# Greasy Grooves and Arginines: Designing a Minibinder for TerB

Some protein surfaces ask for two things at once. This one, on the tellurite resistance protein TerB from Rhodanobacteraceae, is built mostly from helices. Oily side chains and a tryptophan lie beside arginines, a lysine and a few acids. A binder must cover the oily parts without stranding polar groups, and it must also find sensible partners for the charges.

Target (TerB): MTIQPKSYIEIAWNAIKVFSNDGTVDESELNFLLGLALRDQIIDADEKRVLAGIFERAEADSRLSATVRERIQEARRRHQIGQ

The starting point was a 94-residue helical minibinder.

Starting design: MSKRELLEIVKILREFAKDFLREIPPNDKIGKKIARHVRRHIRKFERAINKGNFKRAKRLAKILRIQVQHIEDAQGLDYSFVTYYLKLVEERIN

The two are predicted to dock like this:
């Protein structure tokens, strides 16, 4: 297996692309970003920092669906993000 | 905010993008993609300003601020000197 770029950089790049349409995120986009973080089955501190920022910016937008907001809250609890 | 003030913010954003690109290691393909993506949105922002489309300029300022904030998180750095001006655009165009 080749040495990959740090996974938090890949998460950040994909977040930049996702948020570039209208500044928010839908459920499939959230699941995709979380999937990148869980590729190694453990979310490390750098990934948590990047994900915390993603969640904060998503939650700041009033257009975020209740379903996606709930998924973010579950991910925060399950993976200890934003504590 | 006047068009002149907005174009000064464009200059600040361009300098940020140049500095960011300069600091990317030559073999960092993801960093280069980020830089190119940011520069494309700066160009869209400038075009919206020049056309007087201030609703679009406001939306692009929000998008750019979010892009810079993701970069801050990835690098563990503080780019408040850029995000400050983007927040001013978001707040003062309406």
């Amino acid at each position: 297996m080749t040495i990959q770029p740090k996974s938090y950089i890949e998460i950040a790049w994909n977040a930049i692309k996702v948020f570039s349409n209208d500044g928010t995120v839908d459920e499939s986009e959230l699941n995709f970003l979380l999937g990148l973080a869980l590729r190694d089955q453990i979310i490390d501190a750098d990934e948590k920092r990047v994900l915390a920022g993603i969640f904060e910016r998503a939650e700041a937008d009033s257009r975020l669906s209740a379903t996606v907001r709930e998924r973010i809250q579950e991910a925060r609890r399950r993976h200890q993000i934003g504590q | 905010m006047s068009k002149r003030e907005l174009l000064e913010i464009v200059k600040i954003l361009r300098e940020f993008a140049k500095d960011f690109l300069r600091e990317i290691p030559p073999n960092d393909k993801i960093g280069k993609k980020i830089a190119r993506h940011v520069r494309r949105h700066i160009r869209k922002f400038e075009r919206a300003i020049n056309k007087g489309n201030f609703k679009r300029a406001k939306r692009l300022a929000k998008i750019l601020r979010i892009q810079v904030q993701h970069i801050e998180d990835a690098q563990g750095l503080d780019y408040s000197f850029v995000t400050y001006y983007l927040k001013l655009v978001e707040e003062r165009i309406n």

Its helices 2 and 3 formed the interface. On helix 2, Ile30, Lys33, Ile34 and His37 lay against the target's Trp13. On helix 3, His70 sat among the target's Ala15, Ile16, Phe19, Ile54 and Arg57, while Asp73 and Ala74 met Arg49.

The structures and the verdicts here were both computed, not measured: no experiment has shown whether any of these designs binds. Each step below is compared with the baseline, the best design up to that point.

## The middle of helix 3 and the Ser20 edge

Step 1 was Asn27Ser + His70Leu. After this pair of mutations, the predicted affinity for the target was higher, and the design became the baseline. Residue 27, in a loop, had no steady target contact before or after. His70 had packed on Ala15, Ile16, Phe19, Ile54 and Arg57 and hydrogen-bonded to Arg57. Leu70 kept Ala15, Ile16 and Ile54, and the binder's Gln69 now hydrogen-bonded to Arg57, though Asp73 lost its salt bridge there. Leucine's oily side chain probably suits these neighbours, but the pair was not separated.

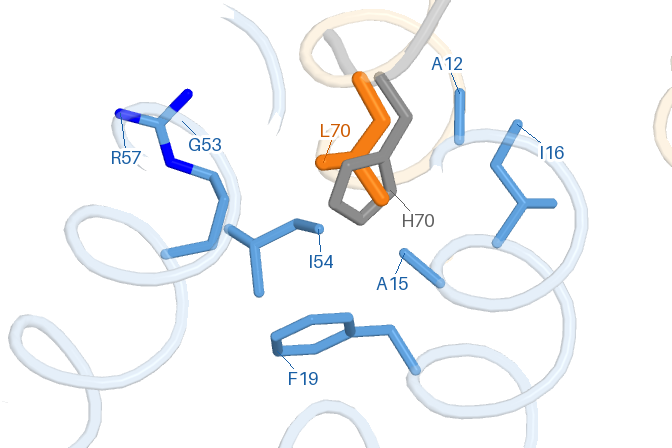
His70Leu in close-up, old side chain gray and new one orange, with the target's Ala15, Ile16, Ile54 and Arg57 in blue. Throughout, dashed lines are the polar contacts of just the one model drawn; the text follows the consensus of the predictions, so the two can differ.

Step 2 was His41Ser + Asp73Trp. Owing to these mutations, the complex was predicted to weaken badly, so the baseline stayed. His41, on helix 2, had only grazed the target's Ser20, while Asp73's backbone hydrogen-bonded to Arg49. Neither new residue could be placed with confidence, so the contacts cannot explain the drop. One possibility is that neutral tryptophan suits this arginine-rich spot less well than an acid.

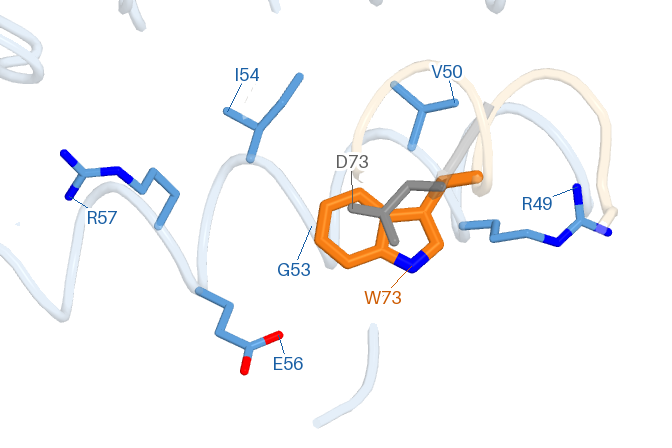
Asp73Trp in close-up, with the target's Arg49, Val50 and Arg57.

Step 3 was Lys29Arg + His41Phe. The model said this pair strengthened the interface, and it became the baseline. Residue 29 touched nothing steadily in either version. Phe41 packed firmly on Ser20, where His41 had made only slight contact, and Asp73 regained its salt bridge with Arg57. The larger aromatic surface at 41 is a likely contributor, though the two mutations were never tested apart.

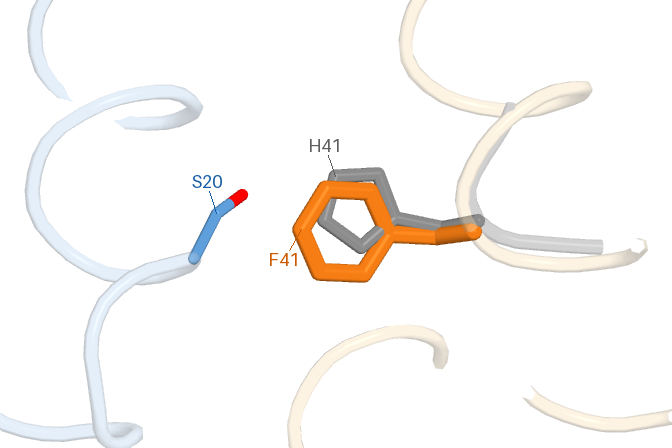
His41Phe in close-up, with the target's Ser20.

## The Trp13 face and the Arg49 end

Step 4 was Lys33Ile. Set against the baseline, it was predicted to do far worse, and it was dropped. Lys33 had packed on the target's Trp13; Ile33 had no steady contact. The binder's Ile30 also lost Ile9 and Glu10, and His37 lost Trp13. Phe20 and Asp28 picked up contacts with Trp13, but apparently not enough to compensate. Losing cover over the tryptophan probably hurt.

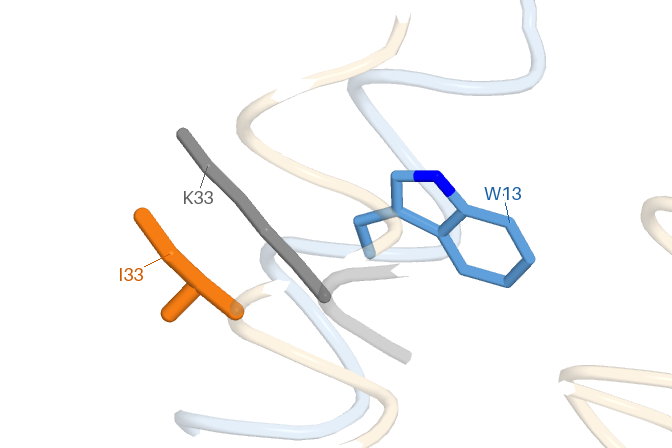
Lys33Ile in close-up, with the target's Trp13.

Step 5 was Ala74Ile. As far as predicted binding went, this mutation was about neutral, and the baseline stayed. Ala74, on helix 3, had used its backbone to hydrogen-bond to Arg49. Ile74 lost that bond but packed on the target's Ala12, while Asp73 gained contact with Val50. The oily gains may roughly have paid for the lost polar bond.

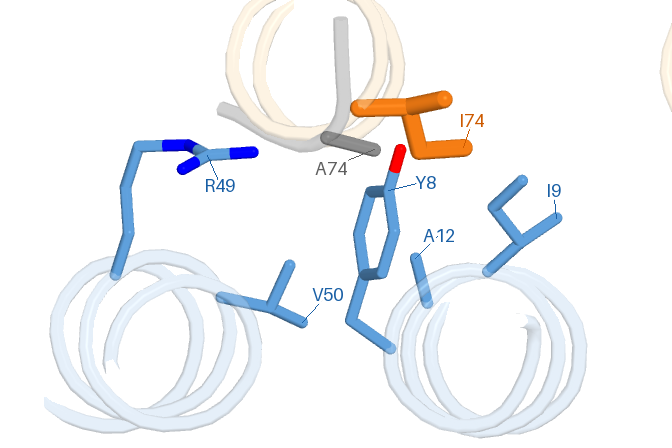
Ala74Ile in close-up, with the target's Ala12, Arg49 and Val50.

Step 6 was Lys33Leu. By the computed ranking, it appeared to be neutral, so nothing was carried forward. Leu33 still packed on Trp13, as Lys33 had. Compared with Ile33, this suggests that keeping contact with the tryptophan matters more than carrying a charge.

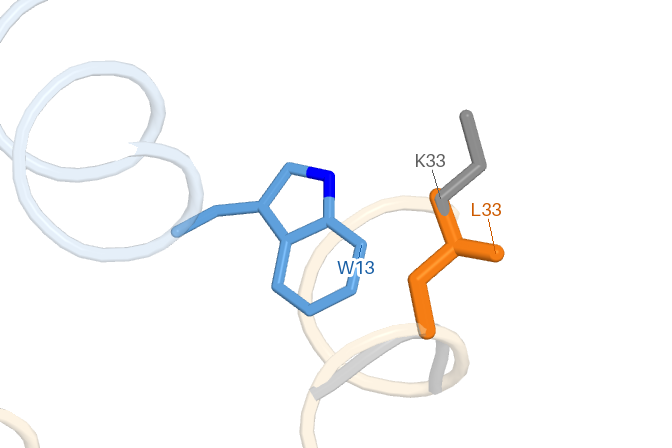
Lys33Leu in close-up, with the target's Trp13.

## Position 70 among its neighbours

Step 7 was Lys33Tyr + Leu70Met. After these mutations, the predicted affinity was much lower, and the baseline stayed. Tyr33 still packed on Trp13. Met70 kept Ile16 and Ile54 but exchanged Ala15 for Ala12. Nearby, His37 lost Lys17 and Ile66 lost Gly23. Methionine is oily too, so greasiness alone does not explain the result, and the pair leaves the cause open.

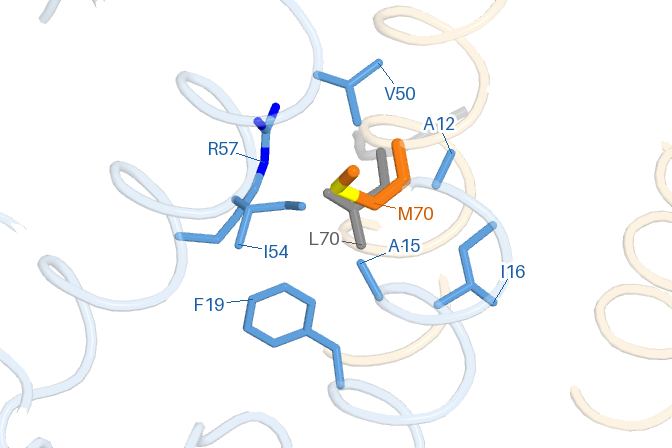
Leu70Met in close-up, with the target's Ala12, Ala15, Ile16 and Ile54.

Step 8 was Leu70Asn. Owing to this single mutation, the complex was predicted to weaken greatly, and it was not kept. Asn70 gained a hydrogen bond to Arg57 and held on to Ile16, but lost Ala15 and Ile54. On helix 2, Ile30 lost Ile9 and Glu10, and Lys33 lost Trp13. A polar side chain is probably a poor match for this oily pocket, even with a new hydrogen bond.

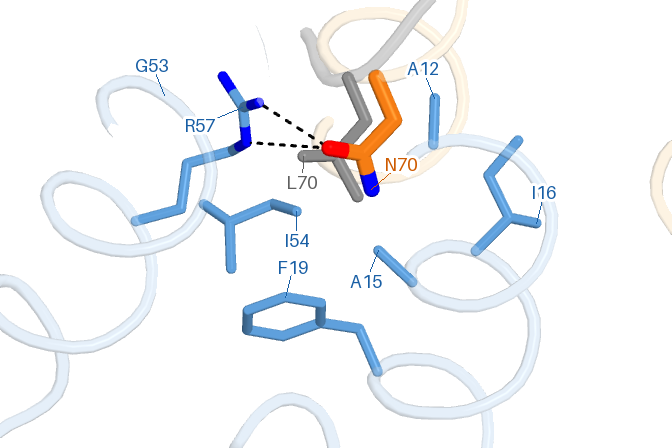
Leu70Asn in close-up, with the target's Ala15, Ile16, Ile54 and Arg57.

## The charged rim and the Ile9 side

Step 9 was Lys62Phe + Ile63Leu. The model said this pair weakened the interface, and the baseline stayed. Lys62 had formed a salt bridge with the target's Asp61, despite sitting near the like-charged Arg63. Phe62 packed on Gly23 instead. Leu63 kept Ser20 and reached Asp22, but Ile66 lost Gly23 and Asp73 lost its salt bridge with Arg57. The missing charge pairs may account for the decline.

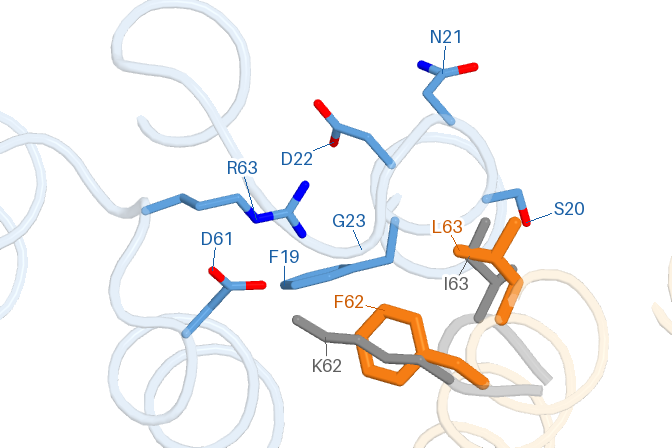
Lys62Phe + Ile63Leu in close-up, with the target's Ser20, Asp22, Gly23 and Asp61.

Step 10 was Gln75Tyr. Set against the baseline, it was predicted to do better, and it took over that role. Gln75, on helix 3, had scarcely met the target's Ile9; Tyr75 packed on it. Asp73 lost its salt bridge with Arg57 along the way. The aromatic ring's greater oily surface probably outweighed that loss.

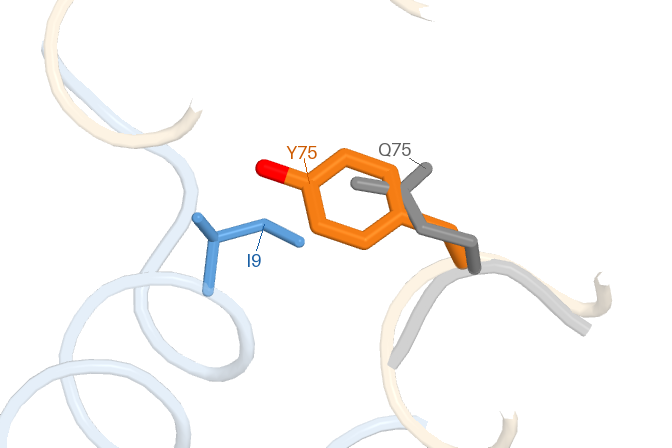
Gln75Tyr in close-up, with the target's Ile9.

Step 11 was Ile66Lys + Gln69Trp. As far as predicted binding went, the pair was detrimental, so the baseline stayed. Ile66 had packed on Phe19, Gly23 and Arg57; Lys66 kept only Phe19. Trp69 still packed on Arg57 and added Gly53, but Gln69's hydrogen bond to Arg57 was gone. Lys62 also lost its salt bridge with Asp61. A lysine placed near Arg57 may be unwelcome, since both are positive.

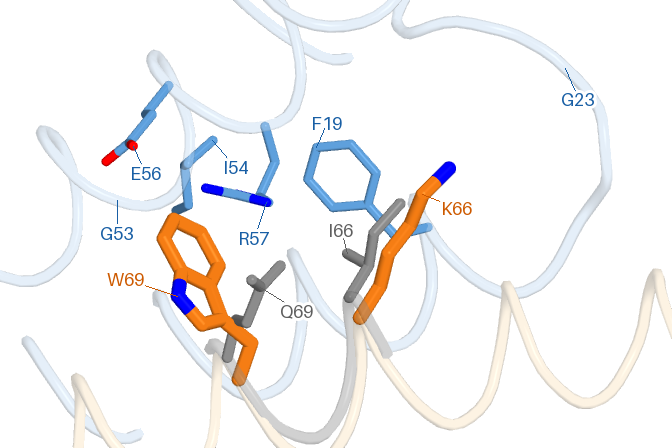
Ile66Lys + Gln69Trp in close-up, with the target's Phe19, Gly23, Gly53 and Arg57.

## The loop leading into helix 2

Step 12 was Asp28Glu + Arg29Met. By the computed ranking, the pair appeared to be neutral, and the baseline stayed. Asp28 had brushed Ile9, and Glu28 packed on it more fully. Residue 29 again had no steady contact. Glutamate preserves aspartate's charge, so a small effect is unsurprising.

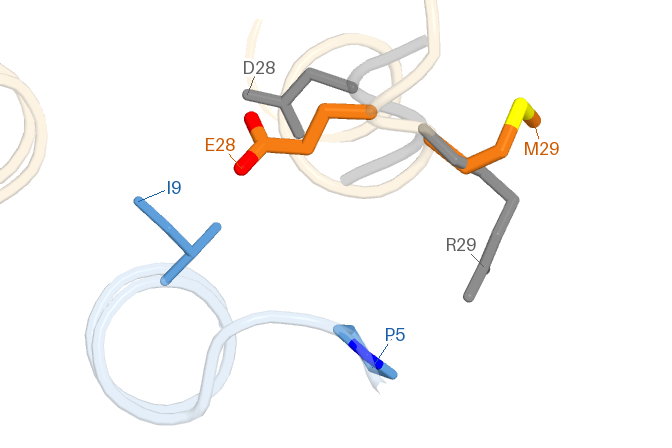
Asp28Glu + Arg29Met in close-up, with the target's Pro5 and Ile9.

Step 13 was Ser27Phe. After this mutation, the predicted affinity was about the same, and it was not carried forward. Ser27 had made only marginal contact with Ile3, and Phe27 made none that was steady. Leu70 gained contact with Phe19. With so little at stake at position 27, a flat result is plausible.

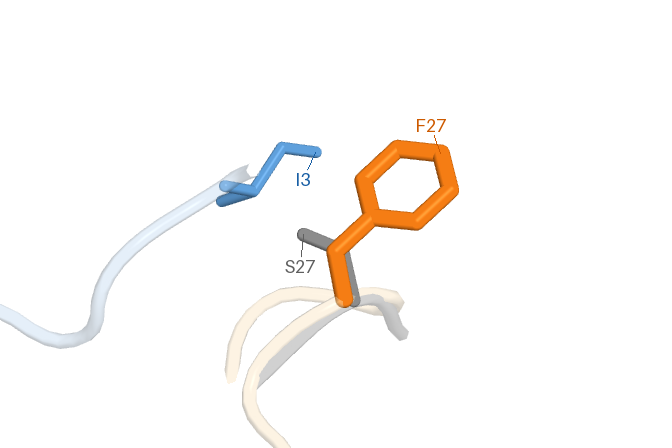
Ser27Phe in close-up, with the target's Ile3.

## Back to the tryptophan and the oily core

Step 14 was Lys33Phe + Leu70Glu. Owing to these mutations, the complex was predicted to weaken severely, and the baseline stayed. Neither new side chain had a trustworthy position, so there are no new contacts to interpret. A negative charge at 70, where leucine had met Ala15, Ile16 and Ile54, is a plausible culprit, but Phe33 cannot be cleared.

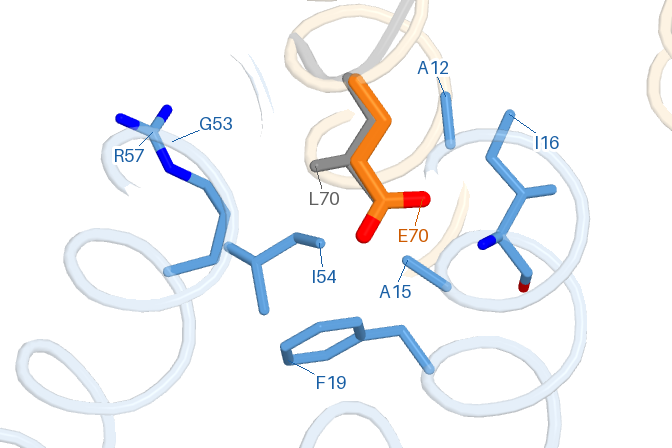
Leu70Glu laid onto the earlier design's pose, with the target's Ala15, Ile16, Ile54 and Arg57.

Step 15 was Ser27His + Lys33Tyr. The model said this pair left the interface about as strong as before, so the baseline stayed. His27 packed on Ile3, and Tyr33 kept Lys33's contact with Trp13. An aromatic ring can evidently replace lysine's long chain here without much predicted change.

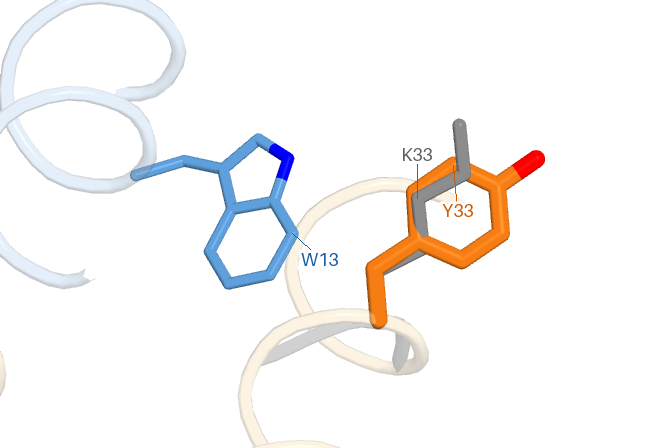
Lys33Tyr in close-up, with the target's Trp13.

Step 16 was Ile30Asn + Ile34Tyr. Set against the baseline, it was predicted to do far worse, and it was rejected. Ile30 had packed on Pro5, Ile9, Glu10 and Trp13; Asn30 kept only Ile9. Tyr34 retained Trp13 and Ile16, and its side chain hydrogen-bonded to the backbone of Ile9 and Trp13. Ala74's backbone bond to Arg49 disappeared. Losing oily cover at 30 probably cost more than the new bonds returned.

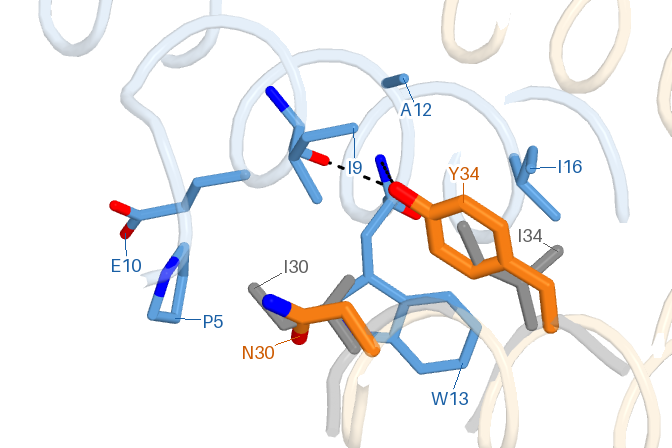
Ile30Asn + Ile34Tyr in close-up, with the target's Pro5, Ile9, Trp13 and Ile16.

## The design that came through

The overall best was the design from step 10, carrying Asn27Ser, Lys29Arg, His41Phe, His70Leu and Gln75Tyr. It was predicted to bind far better than the start.

Final design: MSKRELLEIVKILREFAKDFLREIPPSDRIGKKIARHVRRFIRKFERAINKGNFKRAKRLAKILRIQVQLIEDAYGLDYSFVTYYLKLVEERIN

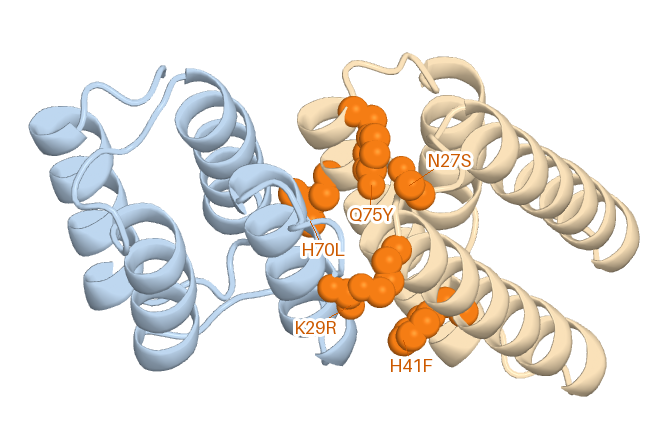
The whole final complex, target pale blue and binder pale orange, with the side chains that differ from the start as orange spheres.

## What this target wants from a binder

The predictions favor leucine at position 70, against Ala15, Ile16 and Ile54. Asparagine alone was much worse there, and the pairs containing methionine or glutamate also fell sharply, so even an oily substitute deserves caution. Position 75 favors tyrosine against Ile9, the clearest single gain. Phenylalanine at 41, beside Ser20, looks helpful, though it arrived with a second mutation.

Position 33 needs a side chain that stays on Trp13: lysine, leucine and probably tyrosine serve, while isoleucine does not. Isoleucines at 30 and 34 seem worth keeping, although they were changed only together. Around the rim, the predictions favor keeping Lys62 near Asp61, and Ile66 and Gln69 near Arg57, with the same caveat about paired mutations. Asp73 and Ala74 reach Arg49 through their backbones; isoleucine was tolerated at 74, while tryptophan at 73 appeared only in a failing pair.

Loop positions 27 and 28 and nearby 29 look permissive. Above all, the predictions advise against trading oily cover for a new hydrogen bond.